# Substitutions in a minibinder against a Sulfolobaceae THUMP domain-containing protein

The target is a THUMP domain-containing protein from Sulfolobaceae.

Target sequence: MMWQNPKALVTTKPGKGRKCINEILNRILIKDIDARVIEYVQNVAIVYSNLDSLVVYGLLFASPPSCAEKVYPFQLIINSTNEKEIVVNVINFIKNKTKDLKTFYVRCYNRGIDVNCREIEMGVGIGLKGLINVDFKDPEVVLHVNVLKEFAGISLLRKNQEKFRATLLDKI

Starting binder: SEEKLAAALQAVKDAGELMKVAMKNKPKYLARKRELRKERGEDSEEAEAEDEEDEDDFKRDLFRLALRAVLAALKALQ

Predicted complex (target, then binder):
């Protein structure tokens, strides 16, 4: 069950629990009736779906759940929690995405596990030095590494694209 | 420009496909929502009112998704 198609991690506001899980699920059910959303750890939900991760992301951003704060679409799943394996796979992933990237920033998150996020962030930064340079101030992209107990989910986004905010759609 | 028009047409086509899939899924969506209520022990004498509420939620969420696609198409033409 937990191995079936994890597509996104959503962080949620404290105290919203099951209501939030239902809100997130409702957005995905429109296109994928077999979708599931679970509370993985407190305030962290995982979306399982047959949809592409960016389609899941788009559904959530088109009609943001009131309880949701951030969304990380998993564009790559690494079936390891070993820091060195994660670093190698992340480096290969970003190299294959575009030749035009000049700058990036890496941010690692522990979700119910305690891996050495500093080692992952530094390892990716060092491994790409001279190809794609770390820029903490104004990166072209941010590489989010969410490490769960059995895998790491990788999201490559523009700055602040993981954050929900009010849109014109909410005012209609 | 030709590129802006193509992007707008693609956004309209994507919205149409979303509507087709969503309408095909609607009965299953409602059935899934009823199943979840049963699992929580919340399925009661007000089942018809809850089905109406779930249908209203479906319509609102689908409308929001379609509207976002239309707004994206309009922005592509600017």
């Amino acid at each position: 069950m937990m191995w079936q198609n994890p597509k996104a991690l959503v962080t949620t506001k404290p105290g919203k629990g099951r209501k939030c899980i239902n809100e997130i699920l409702n957005r995905i059910l429109i296109k994928d009736i077999d979708a599931r959303v679970i509370e993985y750890v407190q305030n962290v939900a995982i979306v399982y779906s047959n949809l592409d991760s960016l389609v899941v992301y788009g559904l959530l951003f088109a009609s943001p759940p009131s309880c949701a704060e951030k969304v990380y679409p998993f564009q790559l799943i690494i079936n390891s929690t070993n820091e060195k394996e994660i670093v190698v796979n992340v480096i290969n992933f970003i190299k294959n995405k575009t030749k035009d990237l000049k700058t990036f920033y890496v941010r690692c998150y522990n979700r119910g596990i305690d891996v050495n996020c500093r080692e992952i962030e530094m390892g990716v930064g060092i491994g790409l030095k001279g190809l794609i340079n770390v820029d903490f101030k104004d990166p072209e992209v941010v590489l989010h590494v969410n490490v769960l107990k059995e895998f790491a989910g990788i999201s490559l986004l523009r700055k602040n694209q993981e954050k929900f905010r009010a849109t014109l759609l909410d005012k209609i | 420009s030709e590129e802006k028009l193509a992007a707008a047409l693609q956004a309209v086509k994507d919205a149409g496909e979303l509507m087709k899939v969503a309408m095909k899924n609607k009965p299953k969506y409602l059935a899934r929502k009823r199943e979840l209520r049963k699992e929580r022990g919340e399925d009661s004498e007000e089942a018809e009112a809850e089905d109406e509420e779930d249908e209203d939620d479906f319509k609102r969420d689908l409308f929001r998704l379609a509207l976002r696609a239309v707004l994206a198409a309009l922005k592509a033409l600017q």

All structures here are predicted, and every change in binding is computed from them rather than measured.

## Trial 1: L18Q

L18, on the binder's first helix, rests against target K31. The L18Q variant is predicted to lose affinity, so the starting design remains the baseline. No reliable bound structure emerges, but a polar amide probably suits the hydrocarbon stem of that lysine less well than leucine does.

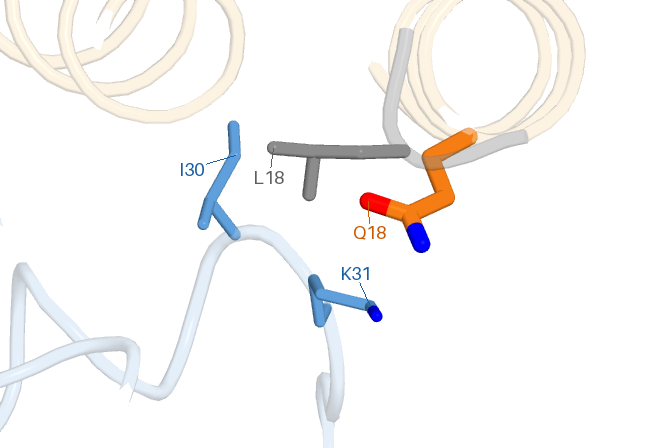
L18Q beside target I30 and K31, with the old side chain gray, the new one orange and target residues blue. The close-ups each come from a single predicted structure, whose polar contacts are dashed; some don't hold up in repeat predictions, and the text doesn't count them.

## Trial 2: D61K

D61, on the binder's second helix, forms a salt bridge with target R27. Bearing D61K, the binder is expected to bind less strongly. Its placement is uncertain, though putting a positive charge beside an arginine is the likely problem.

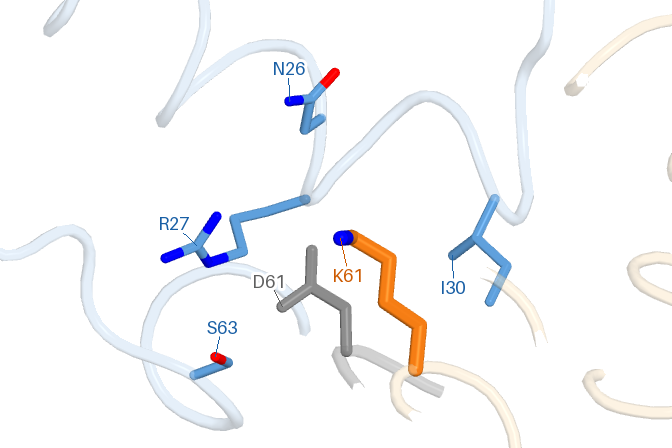
D61K with target N26, R27, I30 and S63.

## Trial 3: A22S, R32Q, K33W and R64Y

Binder A22 grazes target I30, R32 hydrogen-bonds to the backbone of target I33 and A35, and K33 hydrogen-bonds to target N26. Binder R64 touches target S63, near the like-charged target R27. For this variant, the computed strength of binding shrinks. No dependable pose results. Lost hydrogen bonds are a plausible cause, but no single substitution can be blamed.

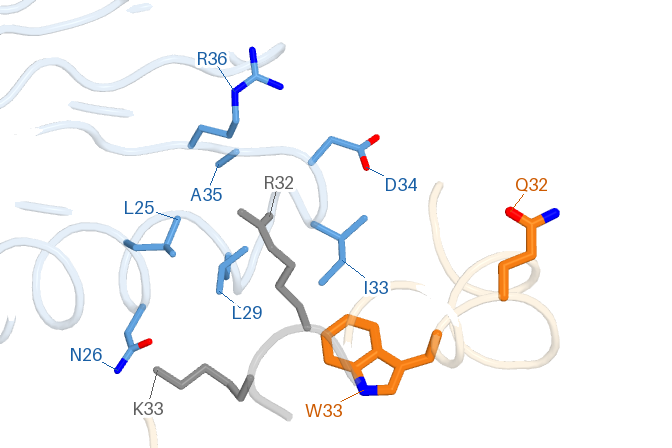
K33W and R32Q laid onto the earlier pose, near target N26, L29, I33 and A35.

## Trial 4: Y29Q, F63Y, L65Y and R68K

Binder Y29 lies against target L29, F63 has no lasting partner, and L65 sits among target I30, L59 and A62. Binder R68 touches target A62 and hydrogen-bonds to the backbone of target F61. Predicted binding trails that of the baseline. The complex is poorly defined. Tyrosine may crowd the hydrophobic patch around binder position 65, although the other changes could matter too.

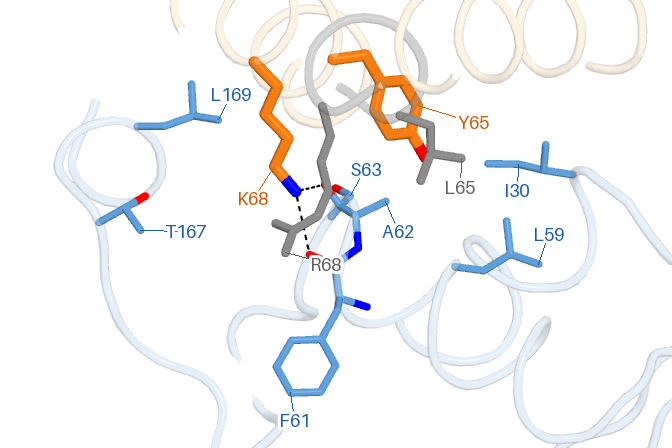
R68K and L65Y near target I30, L59, F61 and A62.

## Trial 5: R68F

Here binder R68 changes alone, giving up the group that bonds to the backbone of target F61. In the model, R68F makes the binder bind about as well as before, and it is not kept. The ring touches target A62 and I172, while binder L67 loses target L169. New packing may roughly offset the losses.

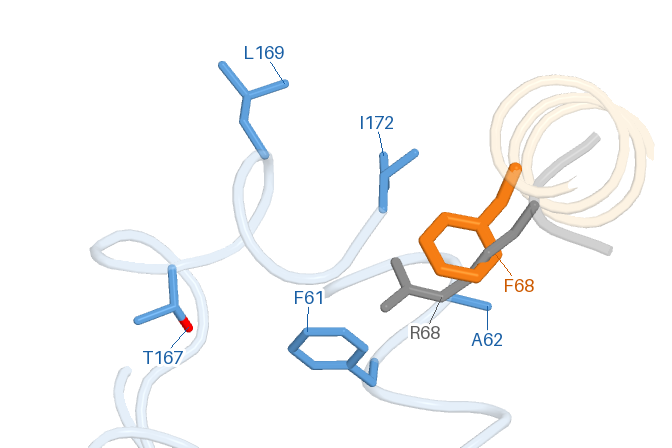
R68F with target F61, A62, L169 and I172.

## Trial 6: K28L

Binder K28, on the first helix, leans on target I33. The sequence containing K28L is predicted to bind more loosely. Leucine would seem a natural partner for isoleucine, and without a trustworthy pose the contacts do not explain the loss.

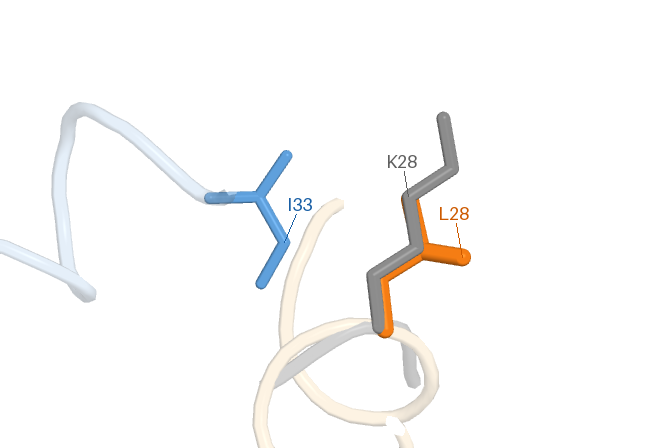
K28L beside target I33.

## Trial 7: V21L, A22S, F63V and L65D

Binder V21 and A22 brush target I30, with V21 also near target K31. Binder F63 has no stable contact, while L65 covers target I30, L59 and A62. The variant loses predicted affinity and cannot be placed with confidence. Burying aspartate against nonpolar residues is the likeliest cost, though it is not tested alone.

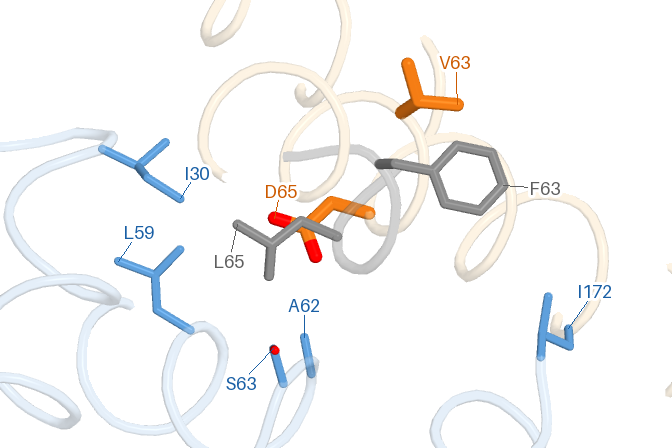
L65D and F63V laid onto the earlier pose, with target I30, L59, A62 and I172.

## Trial 8: R40E

Binder R40, late in the first helix, only skims target N22. Bearing R40E, the binder is expected to bind with essentially unchanged strength, so the baseline stands. The glutamate forms a salt bridge with target R18. Such a pair may add little because both charges already interact well with water.

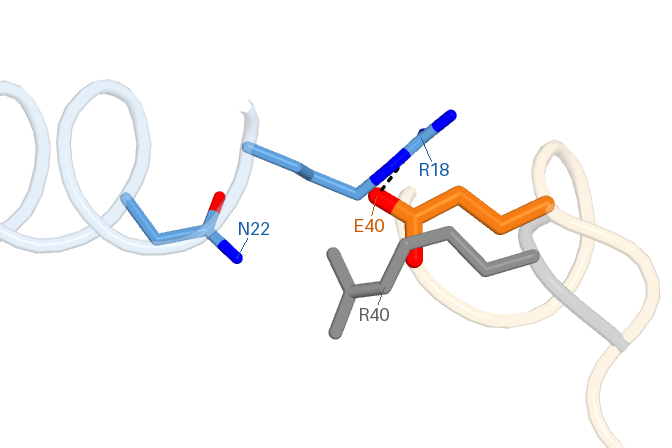
R40E with target R18 and N22.

## Trial 9: L65I

Binder L65, against target I30, L59 and A62, is swapped for its isomer. For the L65I variant, the predicted strength of binding grows, and it becomes the baseline. Isoleucine contacts target L59, A62 and S63, and binder D61 gains a hydrogen bond to target S63. Branching nearer the backbone probably improves the fit while keeping the site hydrophobic.

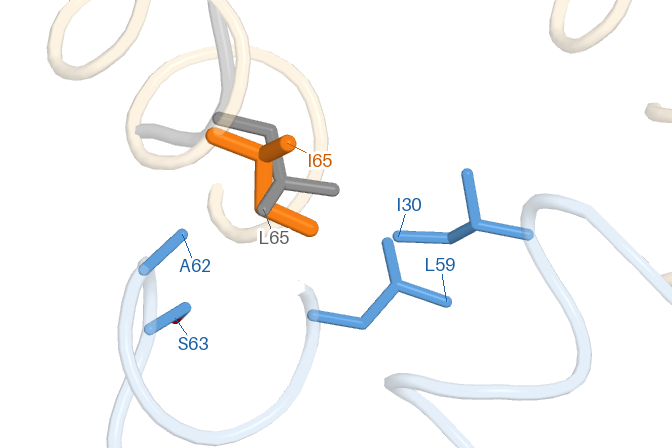
L65I among target I30, L59, A62 and S63.

## Trial 10: R32F

Binder R32 now touches target L29 and bonds to the backbone of target I33 and A35, close to the positive target R36. Modelled binding by the R32F variant falls far behind the baseline's, with no convincing pose. Phenylalanine removes the like charge but cannot donate those hydrogen bonds, which may be the greater cost.

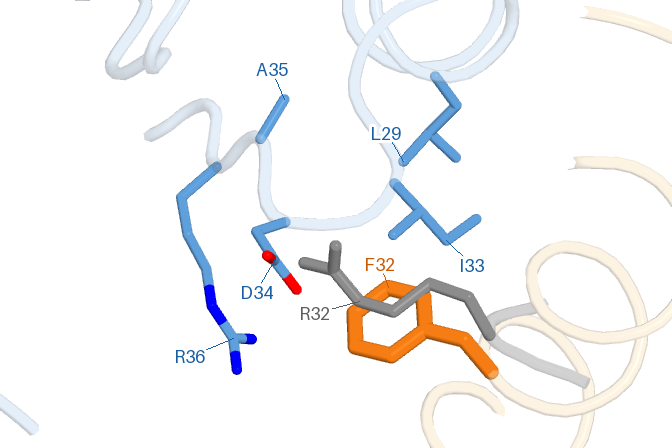
R32F laid onto the earlier pose, near target L29, I33, A35 and R36.

## Trial 11: D61E, L62I, F63L and L71F

On the second helix, binder D61 engages target R27 and S63, L62 grazes target I30, and F63 and L71 lack steady partners. Together, these substitutions make little difference to predicted binding and are not kept.

Binder E61 retains the salt bridge but not the bond to target S63, while L63 reaches target I172 and F71 reaches target L168. First-helix contacts also shift, so gains and losses may cancel.

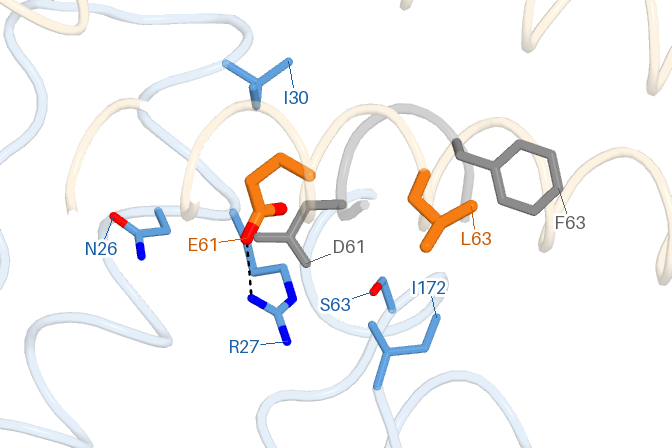
D61E and F63L with target N26, R27, I30, S63 and I172.

## Trial 12: L18K

Binder L18 still rests on target K31. The sequence containing L18K is predicted to bind far more loosely. No reliable pose is available, but repulsion between the lysines could compound the loss of nonpolar packing suspected with glutamine.

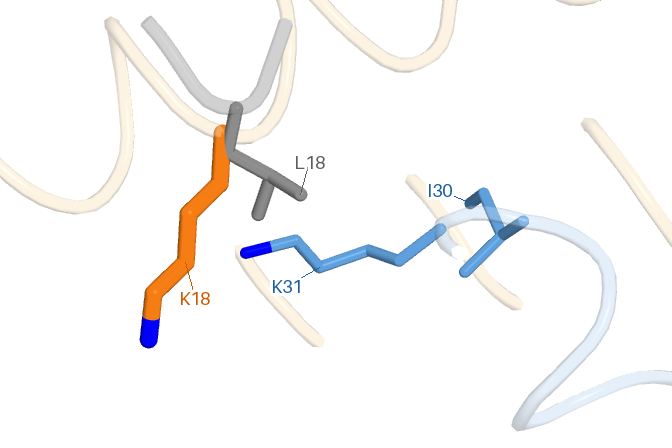
L18K beside target I30 and K31.

## Trial 13: D61N

Binder D61 pairs with target R27 and hydrogen-bonds to target S63. The D61N variant gains predicted affinity and becomes the baseline, retaining L65I. Asparagine hydrogen-bonds to both partners, and binder R64 gains a salt bridge with target D170. Given the lysine and glutamate variants, a short hydrogen-bonding side chain seems to matter more here than negative charge.

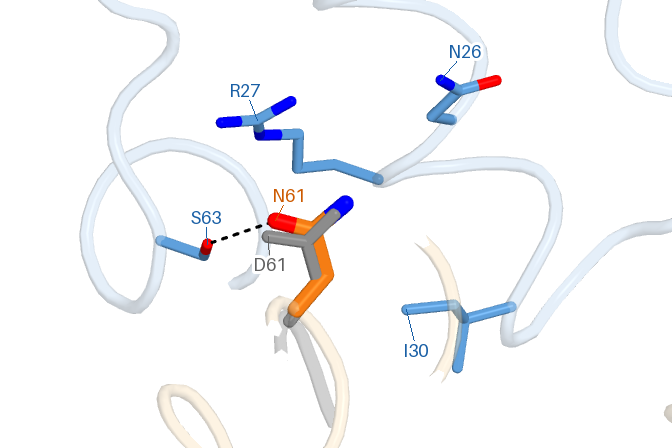
D61N with target N26, R27, I30 and S63.

## Trial 14: R68F

In this baseline, binder R68 simply lies against target A62. Bearing R68F, the binder is computed to bind with about the same strength, so arginine stays. The ring contacts both F61 and A62 of the target, apparently an even trade.

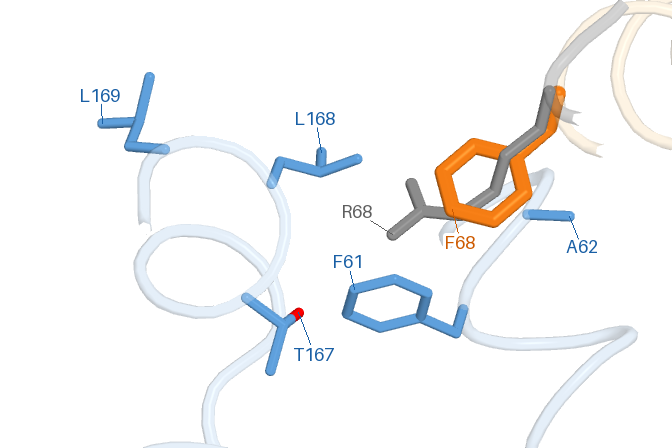
R68F near target F61, A62, L168 and L169.

## Trial 15: Y29H

Binder Y29 hydrogen-bonds to target N26 and lies across target N26 and L29. For the Y29H variant, the predicted strength of binding shrinks sharply.

Histidine bonds instead to the backbone of target L29 and touches target L29, I30 and I33. Although contacts appear elsewhere, binder F58 loses target I30, I65 loses target A62, and N61 loses its hydrogen bond to target R27. The smaller ring may shift the binder at the second helix's expense.

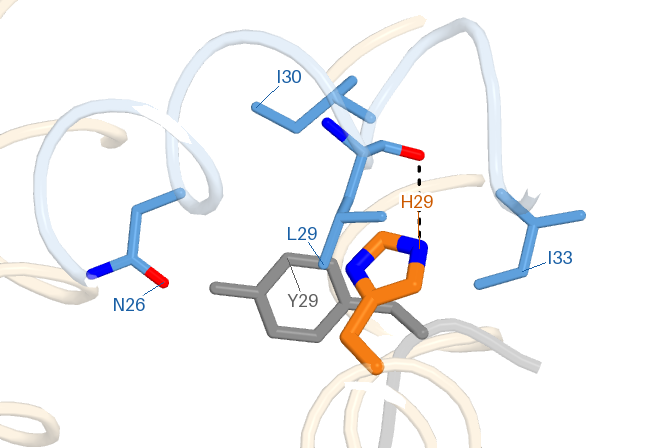
Y29H with target N26, L29, I30 and I33.

## Trial 16: E2K, L18F, R40A and R68F

Binder E2 has no steady contact, L18 touches target K31, R40 sits against the like-charged target R18, and R68 touches target A62. Predicted binding by this variant surpasses the baseline's, and all four substitutions carry forward.

Binder F18 spans target I30 and K31, F68 covers target F61 and A62, and A40 removes a possible repulsion, while K2 finds no partner. Binder K28 loses target I33, and R32 loses its bond to target A35. R68F alone is neutral, so the gain probably needs at least one of the others, but none of them is isolated.

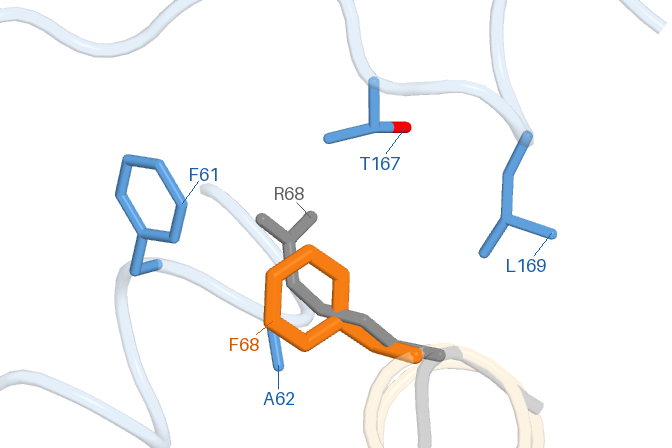
R68F with target F61, A62, T167 and L169.

## Trial 17: K75R

Binder K75, near the end of the second helix, has no lasting target contact. K75R makes no appreciable difference to predicted binding and is not kept. Arginine finds no partner either, which likely explains the result.

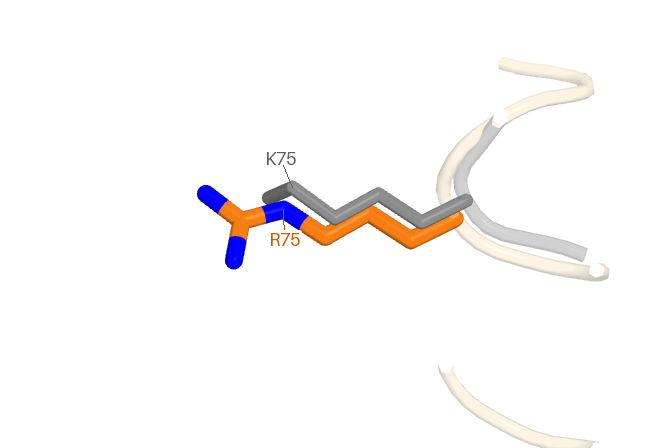
K75R, with no target residue close enough to draw.

## The resulting design

The best design comes from trial 16 and carries E2K, L18F, R40A, D61N, L65I and R68F. It is predicted to bind far better than the start, with a confidently modelled interface.

Final binder: SKEKLAAALQAVKDAGEFMKVAMKNKPKYLARKRELRKEAGEDSEEAEAEDEEDEDDFKRNLFRIALFAVLAALKALQ

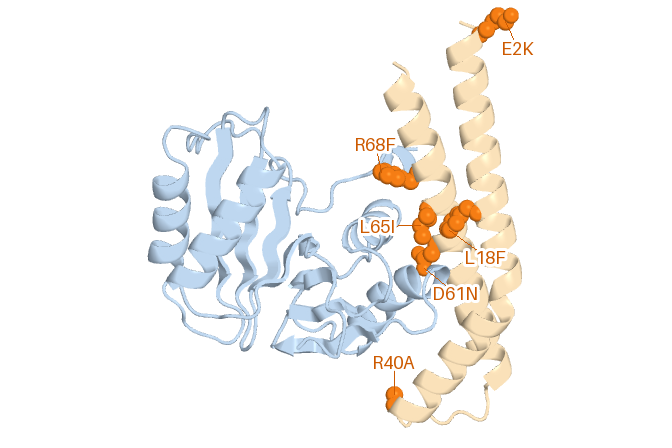
The final complex, with the target pale blue, the binder pale orange and side chains that differ from the start as orange spheres.

## What this target wants from a binder

The predictions favor hydrophobic side chains over two areas. Around target I30 and K31, the binder uses F18, with F58 also on target I30. Across target L59, F61, A62 and S63, it uses I65 and F68, while binder L67 and L71 reach target L169 and L168. Isoleucine is preferred to leucine at binder position 65, whereas position 68 accepts arginine or phenylalanine.

They also favor well-placed polar groups: binder N61 against target R27 and S63, binder R64 against target S63 and D170, and binder Y29, K33 and D57 hydrogen-bonding to target N26.

On the binder, the predictions argue against glutamine or lysine at 18, leucine at 28, histidine at 29, phenylalanine in place of R32, and lysine at 61. Aspartate and tyrosine at 65 also look unfavorable, although that evidence comes only from combined substitutions.